Student: An asparagine on a helix of the target sits among the residues this nanobody faces. The target is holo-[acyl-carrier-protein] synthase from Clostridia.

Its sequence is: MRILNGIDIIRISRIKNIIEKFGDKFINRVFLPNEIKYCESRGNKAIHYAVRIAAKEAVAKALGTGISKDISWKDIEVVNNDTGKPEVILHNEAKNVLKRMGGYDVSLSLSHEGNNAVAQVIILIKS

The starting nanobody is: QVQLQESGGGLVQAGGSLRLSCAVSGITVSDAFMYWYRQAPGKQRELVAIIDPDDFIRYADSAKGRFTISRDNTKNTVYLQMDNLKPEDTAVYYCNALKKRKVYWGQGTQVTVSS

Predicted complex (target, then binder):
Amino acid sequence: MRILNGIDIIRISRIKNIIEKFGDKFINRVFLPNEIKYCESRGNKAIHYAVRIAAKEAVAKALGTGISKDISWKDIEVVNNDTGKPEVILHNEAKNVLKRMGGYDVSLSLSHEGNNAVAQVIILIKS
Amino acid sequence: QVQLQESGGGLVQAGGSLRLSCAVSGITVSDAFMYWYRQAPGKQRELVAIIDPDDFIRYADSAKGRFTISRDNTKNTVYLQMDNLKPEDTAVYYCNALKKRKVYWGQGTQVTVSS
């Protein structure tokens, strides 16, 4: 059994400013419809967008791929289960990469404090 | 009130063609990101095609070369021309829009491709 991890930290104000400047063009590039619906339902929307960007970066780091031509922002989806716990759904090539490496569990944790949003991802790999 | 109404679905034999329409009211299609999604039974909803406000078009790999998204601004309508249909294209097809951070969905139209 192997463990892969990824972590990312991002400034919430940076994400807020990008969204204010580029609007729907940025949102369409990065987020899936259910992520947009969730973030727009929250009081402080910028926090929720920021932690999702951090999560997508953290997942890409844990996969060893980064965000690239082959694995886009939209291939990594952050969802909240019935208890509010964040989880990751992988799509397309990101899902295939996980399968090829023998990944069978992906764990996500999100947090924010002040102007910082952080995400940590742990992937369990069958050996 | 924003409404997206799909039409043009139905039963078609493999190799055939269908043209889906999404009639839109409450927003202007030239000002929005317009999408076609589809969902087969037991599968996740997946992107098929997108046309953005500056006419940039993208297709999912499964749609490239067979499907064409287009927009008629005078009718405020988005189309999906589907050619060379395969049984794997059987799904409910949804029109979707993003404007000013709001997401809108249509009811969906069933496409069934028989072999």

How do they meet?

Tutor: The structures and binding effects, however plausible, are all computed rather than measured. With each chain numbered sequentially, that asparagine is the target's Asn28. In the binder's CDR1, Tyr35 hydrogen-bonds to it, and Phe33 lies against it and the target's Asp24 and Lys25. In CDR3, Leu98 touches target Asp24, Asn28 and Ile36, while Lys100 and Arg101 make backbone hydrogen bonds to that aspartate. The binder's Tyr37, Val103 and Trp105 gather around target Pro33.

Student: The first step makes the edits K100R and R101S in CDR3. What happens?

Tutor: The variant is expected to be a much weaker binder, and it has no reliable placement on the target. Serine is probably too short to replace Arg101 against target Glu40, though either edit could be responsible.

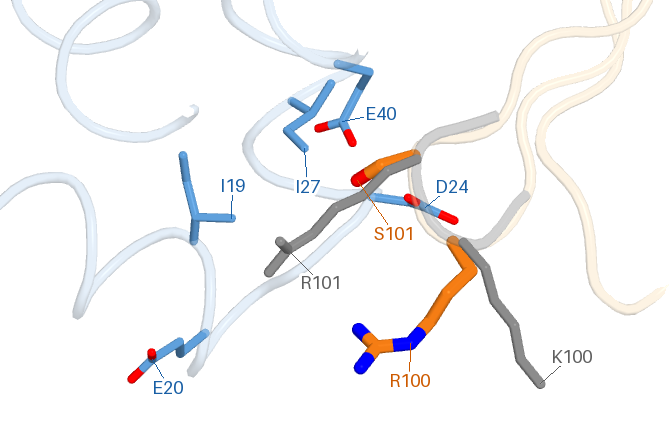
K100R and R101S near target Asp24, Ile27 and Glu40, with old side chains gray, new ones orange and target residues blue. Only one of the repeated predictions is pictured each time, with dashes for its possible hydrogen bonds; some don't hold up in repeat predictions, and the text doesn't count them.

Student: What about F33Y in CDR1 with R58H in CDR2?

Tutor: That pair is predicted to be strongly deleterious, leaving the binding geometry uncertain. The binder's Arg58 has no lasting contact to lose, whereas Phe33 lies against a target helix. An added hydroxyl might fit poorly there, but this step doesn't separate the edits.

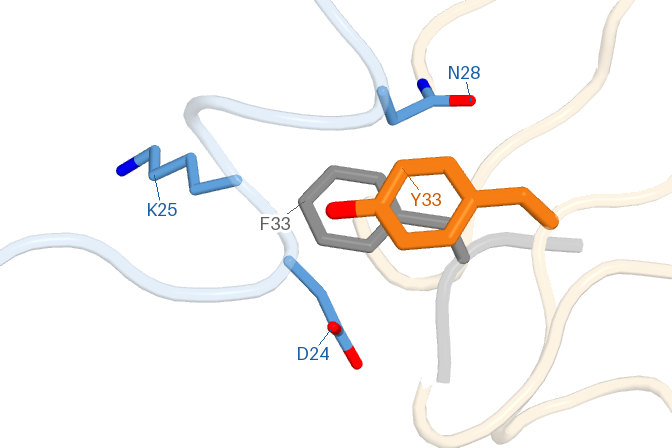
F33Y beside target Asp24, Lys25 and Asn28.

Student: And L98Y alone, in CDR3?

Tutor: A much weaker binder is expected. Leucine fits among target Asp24, Asn28 and Ile36, and with tyrosine no convincing complex emerges. The likely reason is that this space cannot take a long, rigid aromatic side chain.

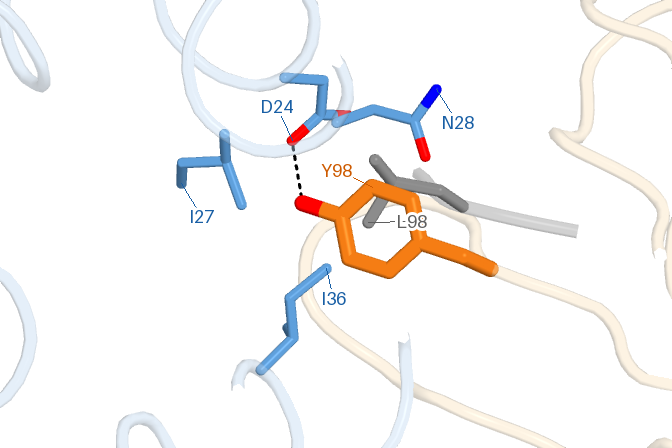
L98Y among target Asp24, Ile27, Asn28 and Ile36.

Student: Suppose the edit there is L98N, together with Y35F in CDR1.

Tutor: This is also predicted to be highly deleterious, with no dependable docking. Y35F removes the hydroxyl that bonds to target Asn28, and L98N puts a polar amide where leucine meets the target's hydrophobic Ile36. Both are plausible costs.

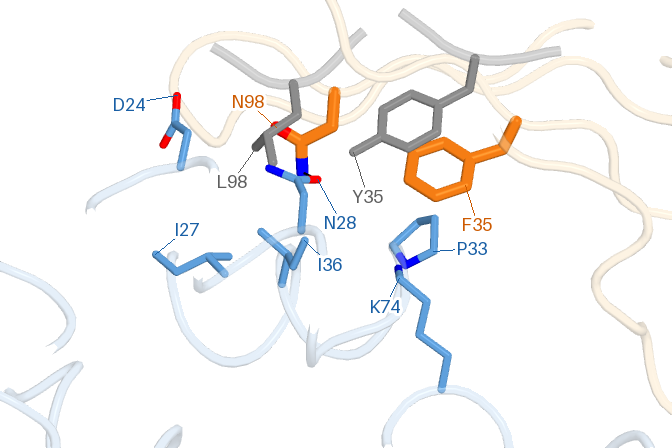
Y35F and L98N with target residues including Asp24, Asn28 and Ile36.

Student: How does CDR1 take F33H and Y35H?

Tutor: The result is expected to be a far weaker binder, whose position on the target is unresolved. Histidine keeps a ring at each site but is smaller and fairly polar, so it may reproduce neither Phe33's packing nor Tyr35's reach to target Asn28.

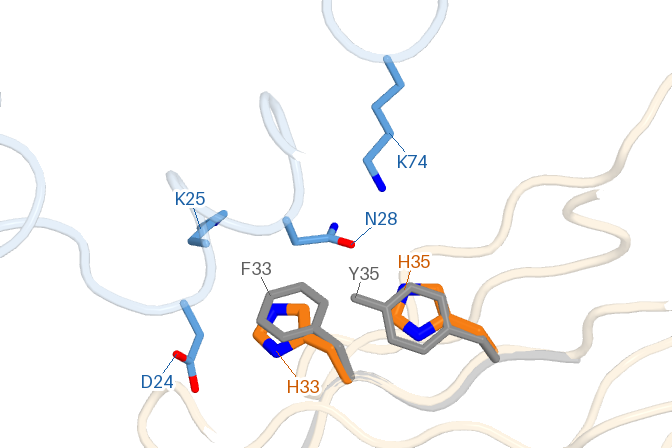
F33H and Y35H near target Asp24, Lys25, Asn28 and Lys74.

Student: Next come F33N in CDR1 and K100N in CDR3.

Tutor: Together they are predicted to be deleterious. The binder's Asn33 trades the ring's packing for a hydrogen bond to target Asn28, and the nanobody shifts. Its Tyr35 loses the bond to that asparagine, and positions 100 and 101 lose their backbone bonds to target Asp24. New links from binder Arg58 to target Ser72 and Asp75 apparently don't compensate. The starting design remains the parent sequence.

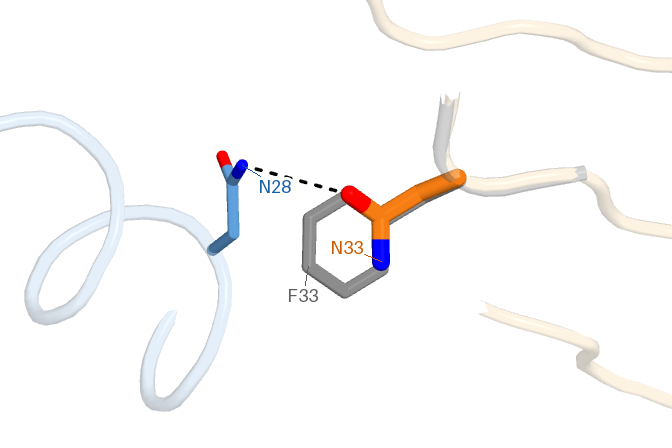
F33N beside target Asn28.

Student: What does I50E do, in CDR2?

Tutor: It is expected to make a much stronger binder. Isoleucine only grazes target Asn28, whereas glutamate hydrogen-bonds to it. A carboxylate is a good acceptor for an amide's hydrogens, so the gain probably comes from giving that asparagine another polar partner. I50E joins the parent sequence.

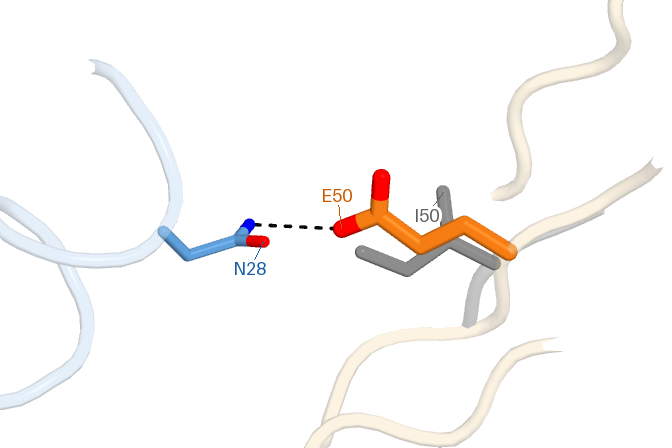
I50E beside target Asn28.

Student: On that background, what about R101K in CDR3?

Tutor: It is predicted to be neutral. In the parent sequence, Arg101 now rests against target Ile27 and forms a salt bridge with target Glu40. Lysine loses the bridge but keeps the packing and the backbone bond to target Asp24, while framework Gln44 gains contact with target His91. The bridge seems dispensable, but the edit isn't carried forward.

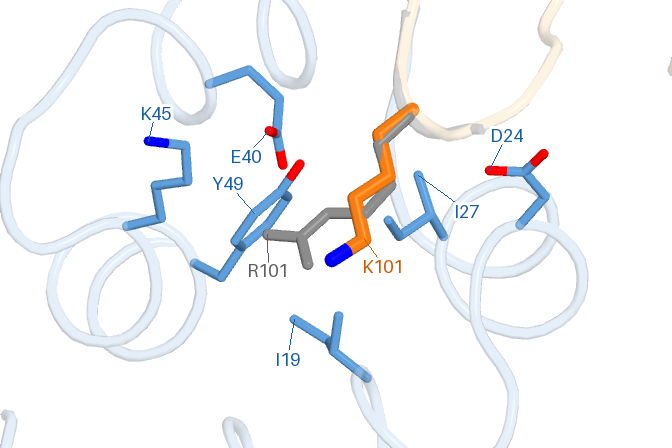
R101K with target residues including Asp24, Ile27 and Glu40.

Student: And E50K with D52N, both in CDR2?

Tutor: The prediction is strongly deleterious, without a trustworthy bound arrangement. Lysine reverses the charge at binder position 50 and cannot accept a hydrogen bond from target Asn28. The binder's Asp52 only brushes that residue, though losing its charge could matter too.

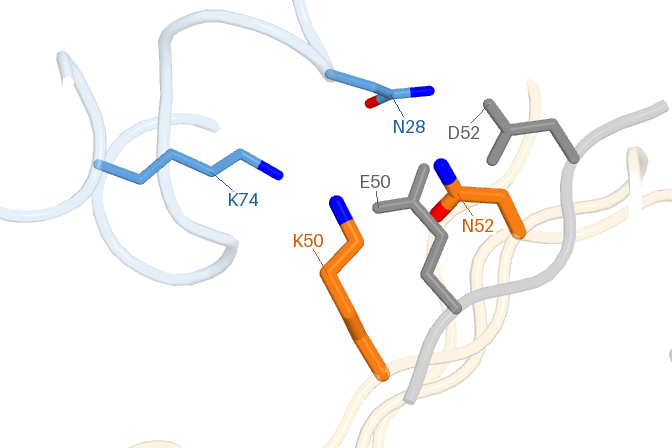
E50K and D52N near target Asn28 and Lys74.

Student: How does K99R in CDR3 fare?

Tutor: Binding is expected to be essentially unchanged. Lysine and arginine both carry a positive charge, and both make only glancing contact with target Asp24. The parent sequence keeps lysine.

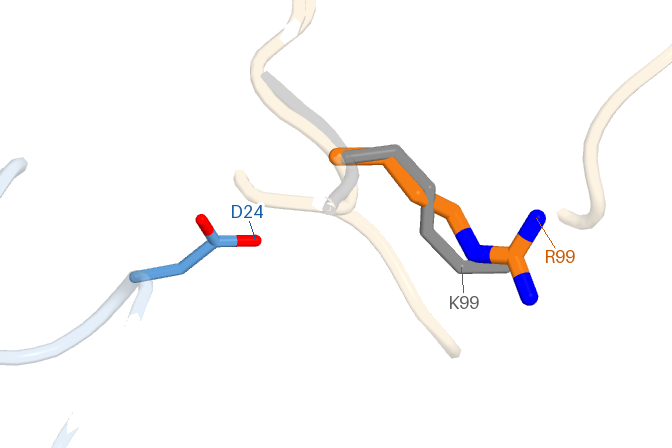
K99R beside target Asp24.

Student: What if D52I in CDR2 accompanies L98Y?

Tutor: That variant is expected to be a much weaker binder, and no clear binding mode appears. This fits the suspected crowding where Leu98 meets target Asn28 and Ile36. Neither Glu50 nor Ile52 in the binder rescues the tyrosine, and the effect of D52I itself stays unknown.

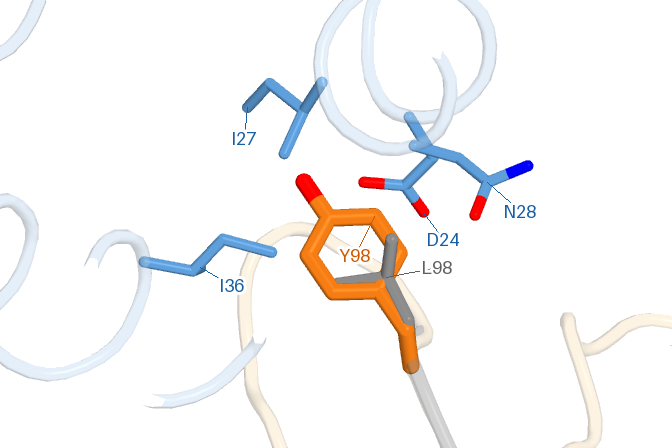
L98Y with target Asp24, Ile27, Asn28 and Ile36.

Student: Back in CDR1, what does F33S do alone?

Tutor: It is predicted to be severely deleterious. Serine gives up the ring's packing and scarcely reaches target Asn28. The nanobody moves, its Tyr35 and Glu50 lose their hydrogen bonds to that residue, and its Tyr37 leaves target Pro33. Binder Glu50 and Arg58 form salt bridges with target Lys74 and Asp75 instead. This suggests that the phenyl ring holds its neighbours in register.

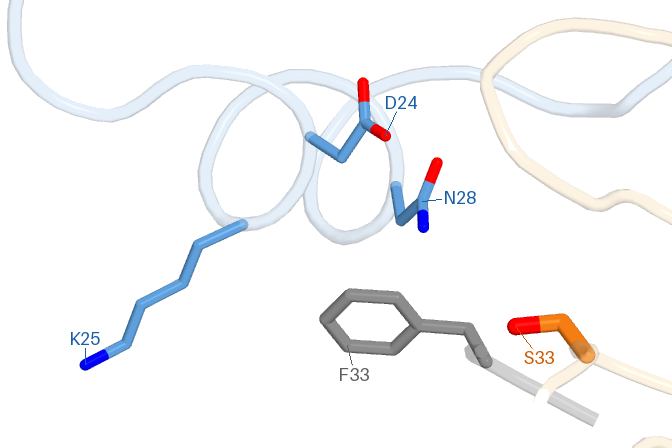
F33S beside target Asp24, Lys25 and Asn28.

Student: The next step combines K100N and R101K in CDR3.

Tutor: The combination is predicted to be beneficial, and both edits enter the parent sequence. The backbone bonds to target Asp24 persist, and Lys101 lies against target Ile27 and Glu40 without the salt bridge. Since R101K alone is neutral, K100N appears to help, at least beside lysine. The contacts don't show why.

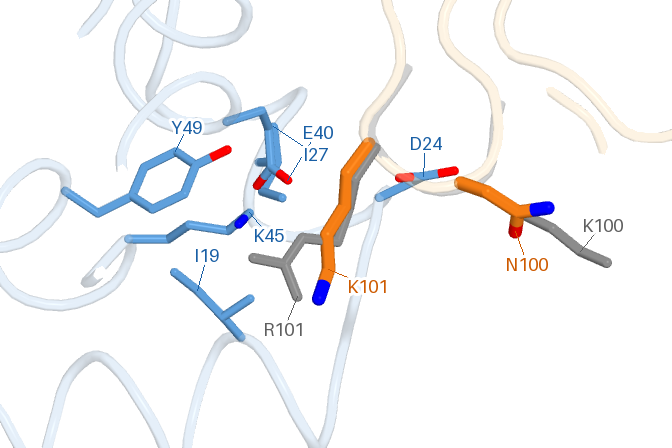
K100N and R101K with target residues including Asp24, Ile27 and Glu40.

Student: What about F56S and R58K in CDR2?

Tutor: A stronger binder is expected, so both are carried forward. Binder position 56 has no persistent target contact before or after. Arg58 sits near the target's Lys74, positive beside positive, and Lys58 avoids that approach. Reduced repulsion is a reasonable guess, but neither edit can be credited alone.

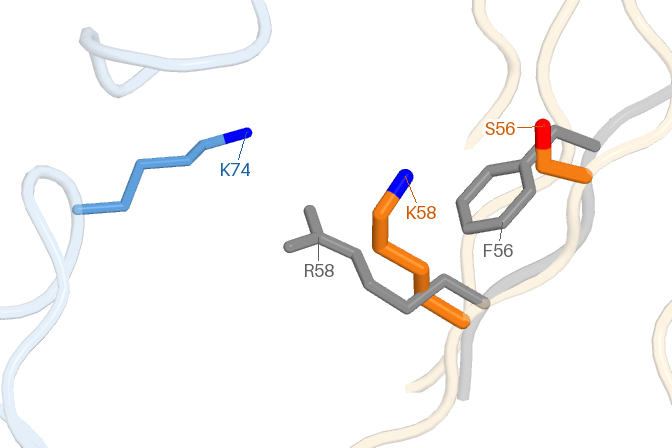
F56S and R58K with target Lys74.

Student: And Y35F in CDR1 with K99R in CDR3?

Tutor: This pair is predicted to be deleterious and is dropped. Phenylalanine still rests on target Asn28 but cannot hydrogen-bond to it, while binder position 99 still just skims target Asp24. K99R is neutral on an earlier parent sequence, which points to the missing hydroxyl.

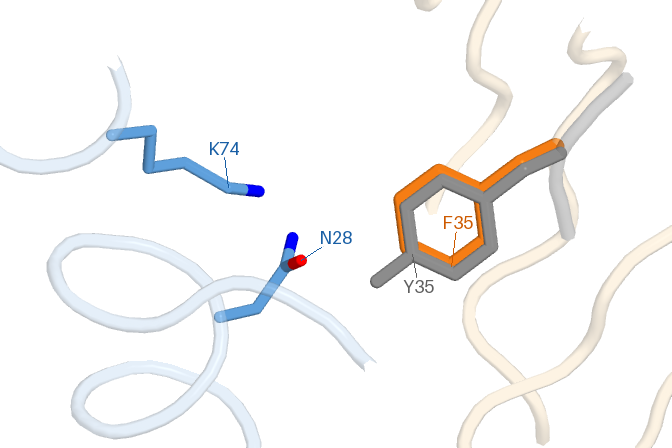
Y35F near target Asn28 and Lys74.

Student: What happens with F33L in CDR1?

Tutor: It is expected to be a much weaker binder. Leucine keeps contact with target Asp24 and Asn28 but no longer reaches Lys25 on the same helix. Hydrophobicity alone seems insufficient, and the broad, flat ring probably matters. The parent sequence keeps Phe33.

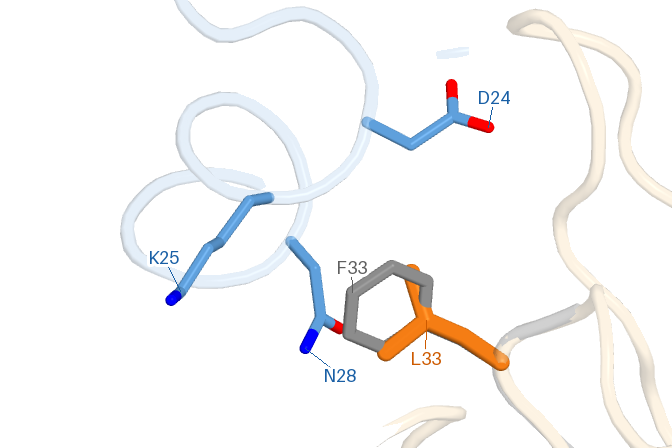
F33L beside target Asp24, Lys25 and Asn28.

Student: Which design comes out best overall?

Tutor: The one carrying I50E, F56S, R58K, K100N and R101K. It is expected to be a much stronger binder than the start, and its interface is modelled with confidence.

Its sequence is: QVQLQESGGGLVQAGGSLRLSCAVSGITVSDAFMYWYRQAPGKQRELVAEIDPDDSIKYADSAKGRFTISRDNTKNTVYLQMDNLKPEDTAVYYCNALKNKKVYWGQGTQVTVSS

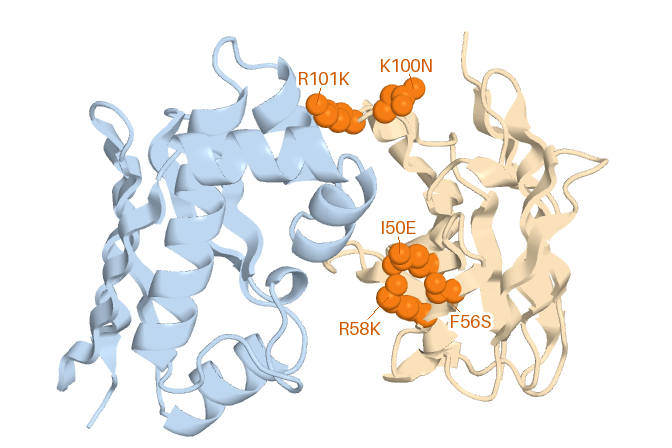
The whole final complex, with the target pale blue, the binder pale orange and side chains that differ from the start as orange spheres.

Student: So what does this target want from a binder?

Tutor: The predictions favor surrounding the target's Asn28 with hydrogen-bond partners and close packing. On the binder, that means a tyrosine with its hydroxyl at 35, a glutamate at 50, a plain phenyl ring at 33 and a leucine at 98. CDR3 keeps its backbone bonds to target Asp24, with asparagine favored at 100 and a long side chain at 101 against target Ile27 and Glu40. The binder's Tyr37, Val103 and Trp105 cover target Pro33, although no step tests them.

The predictions disfavor shrinking the binder's Phe33, putting tyrosine at 98 or removing the hydrogen bonds to target Asn28. Keeping positive charge clear of target Lys74 may also help, while new salt bridges appear to be a poor trade when they come at the cost of the contacts around that asparagine.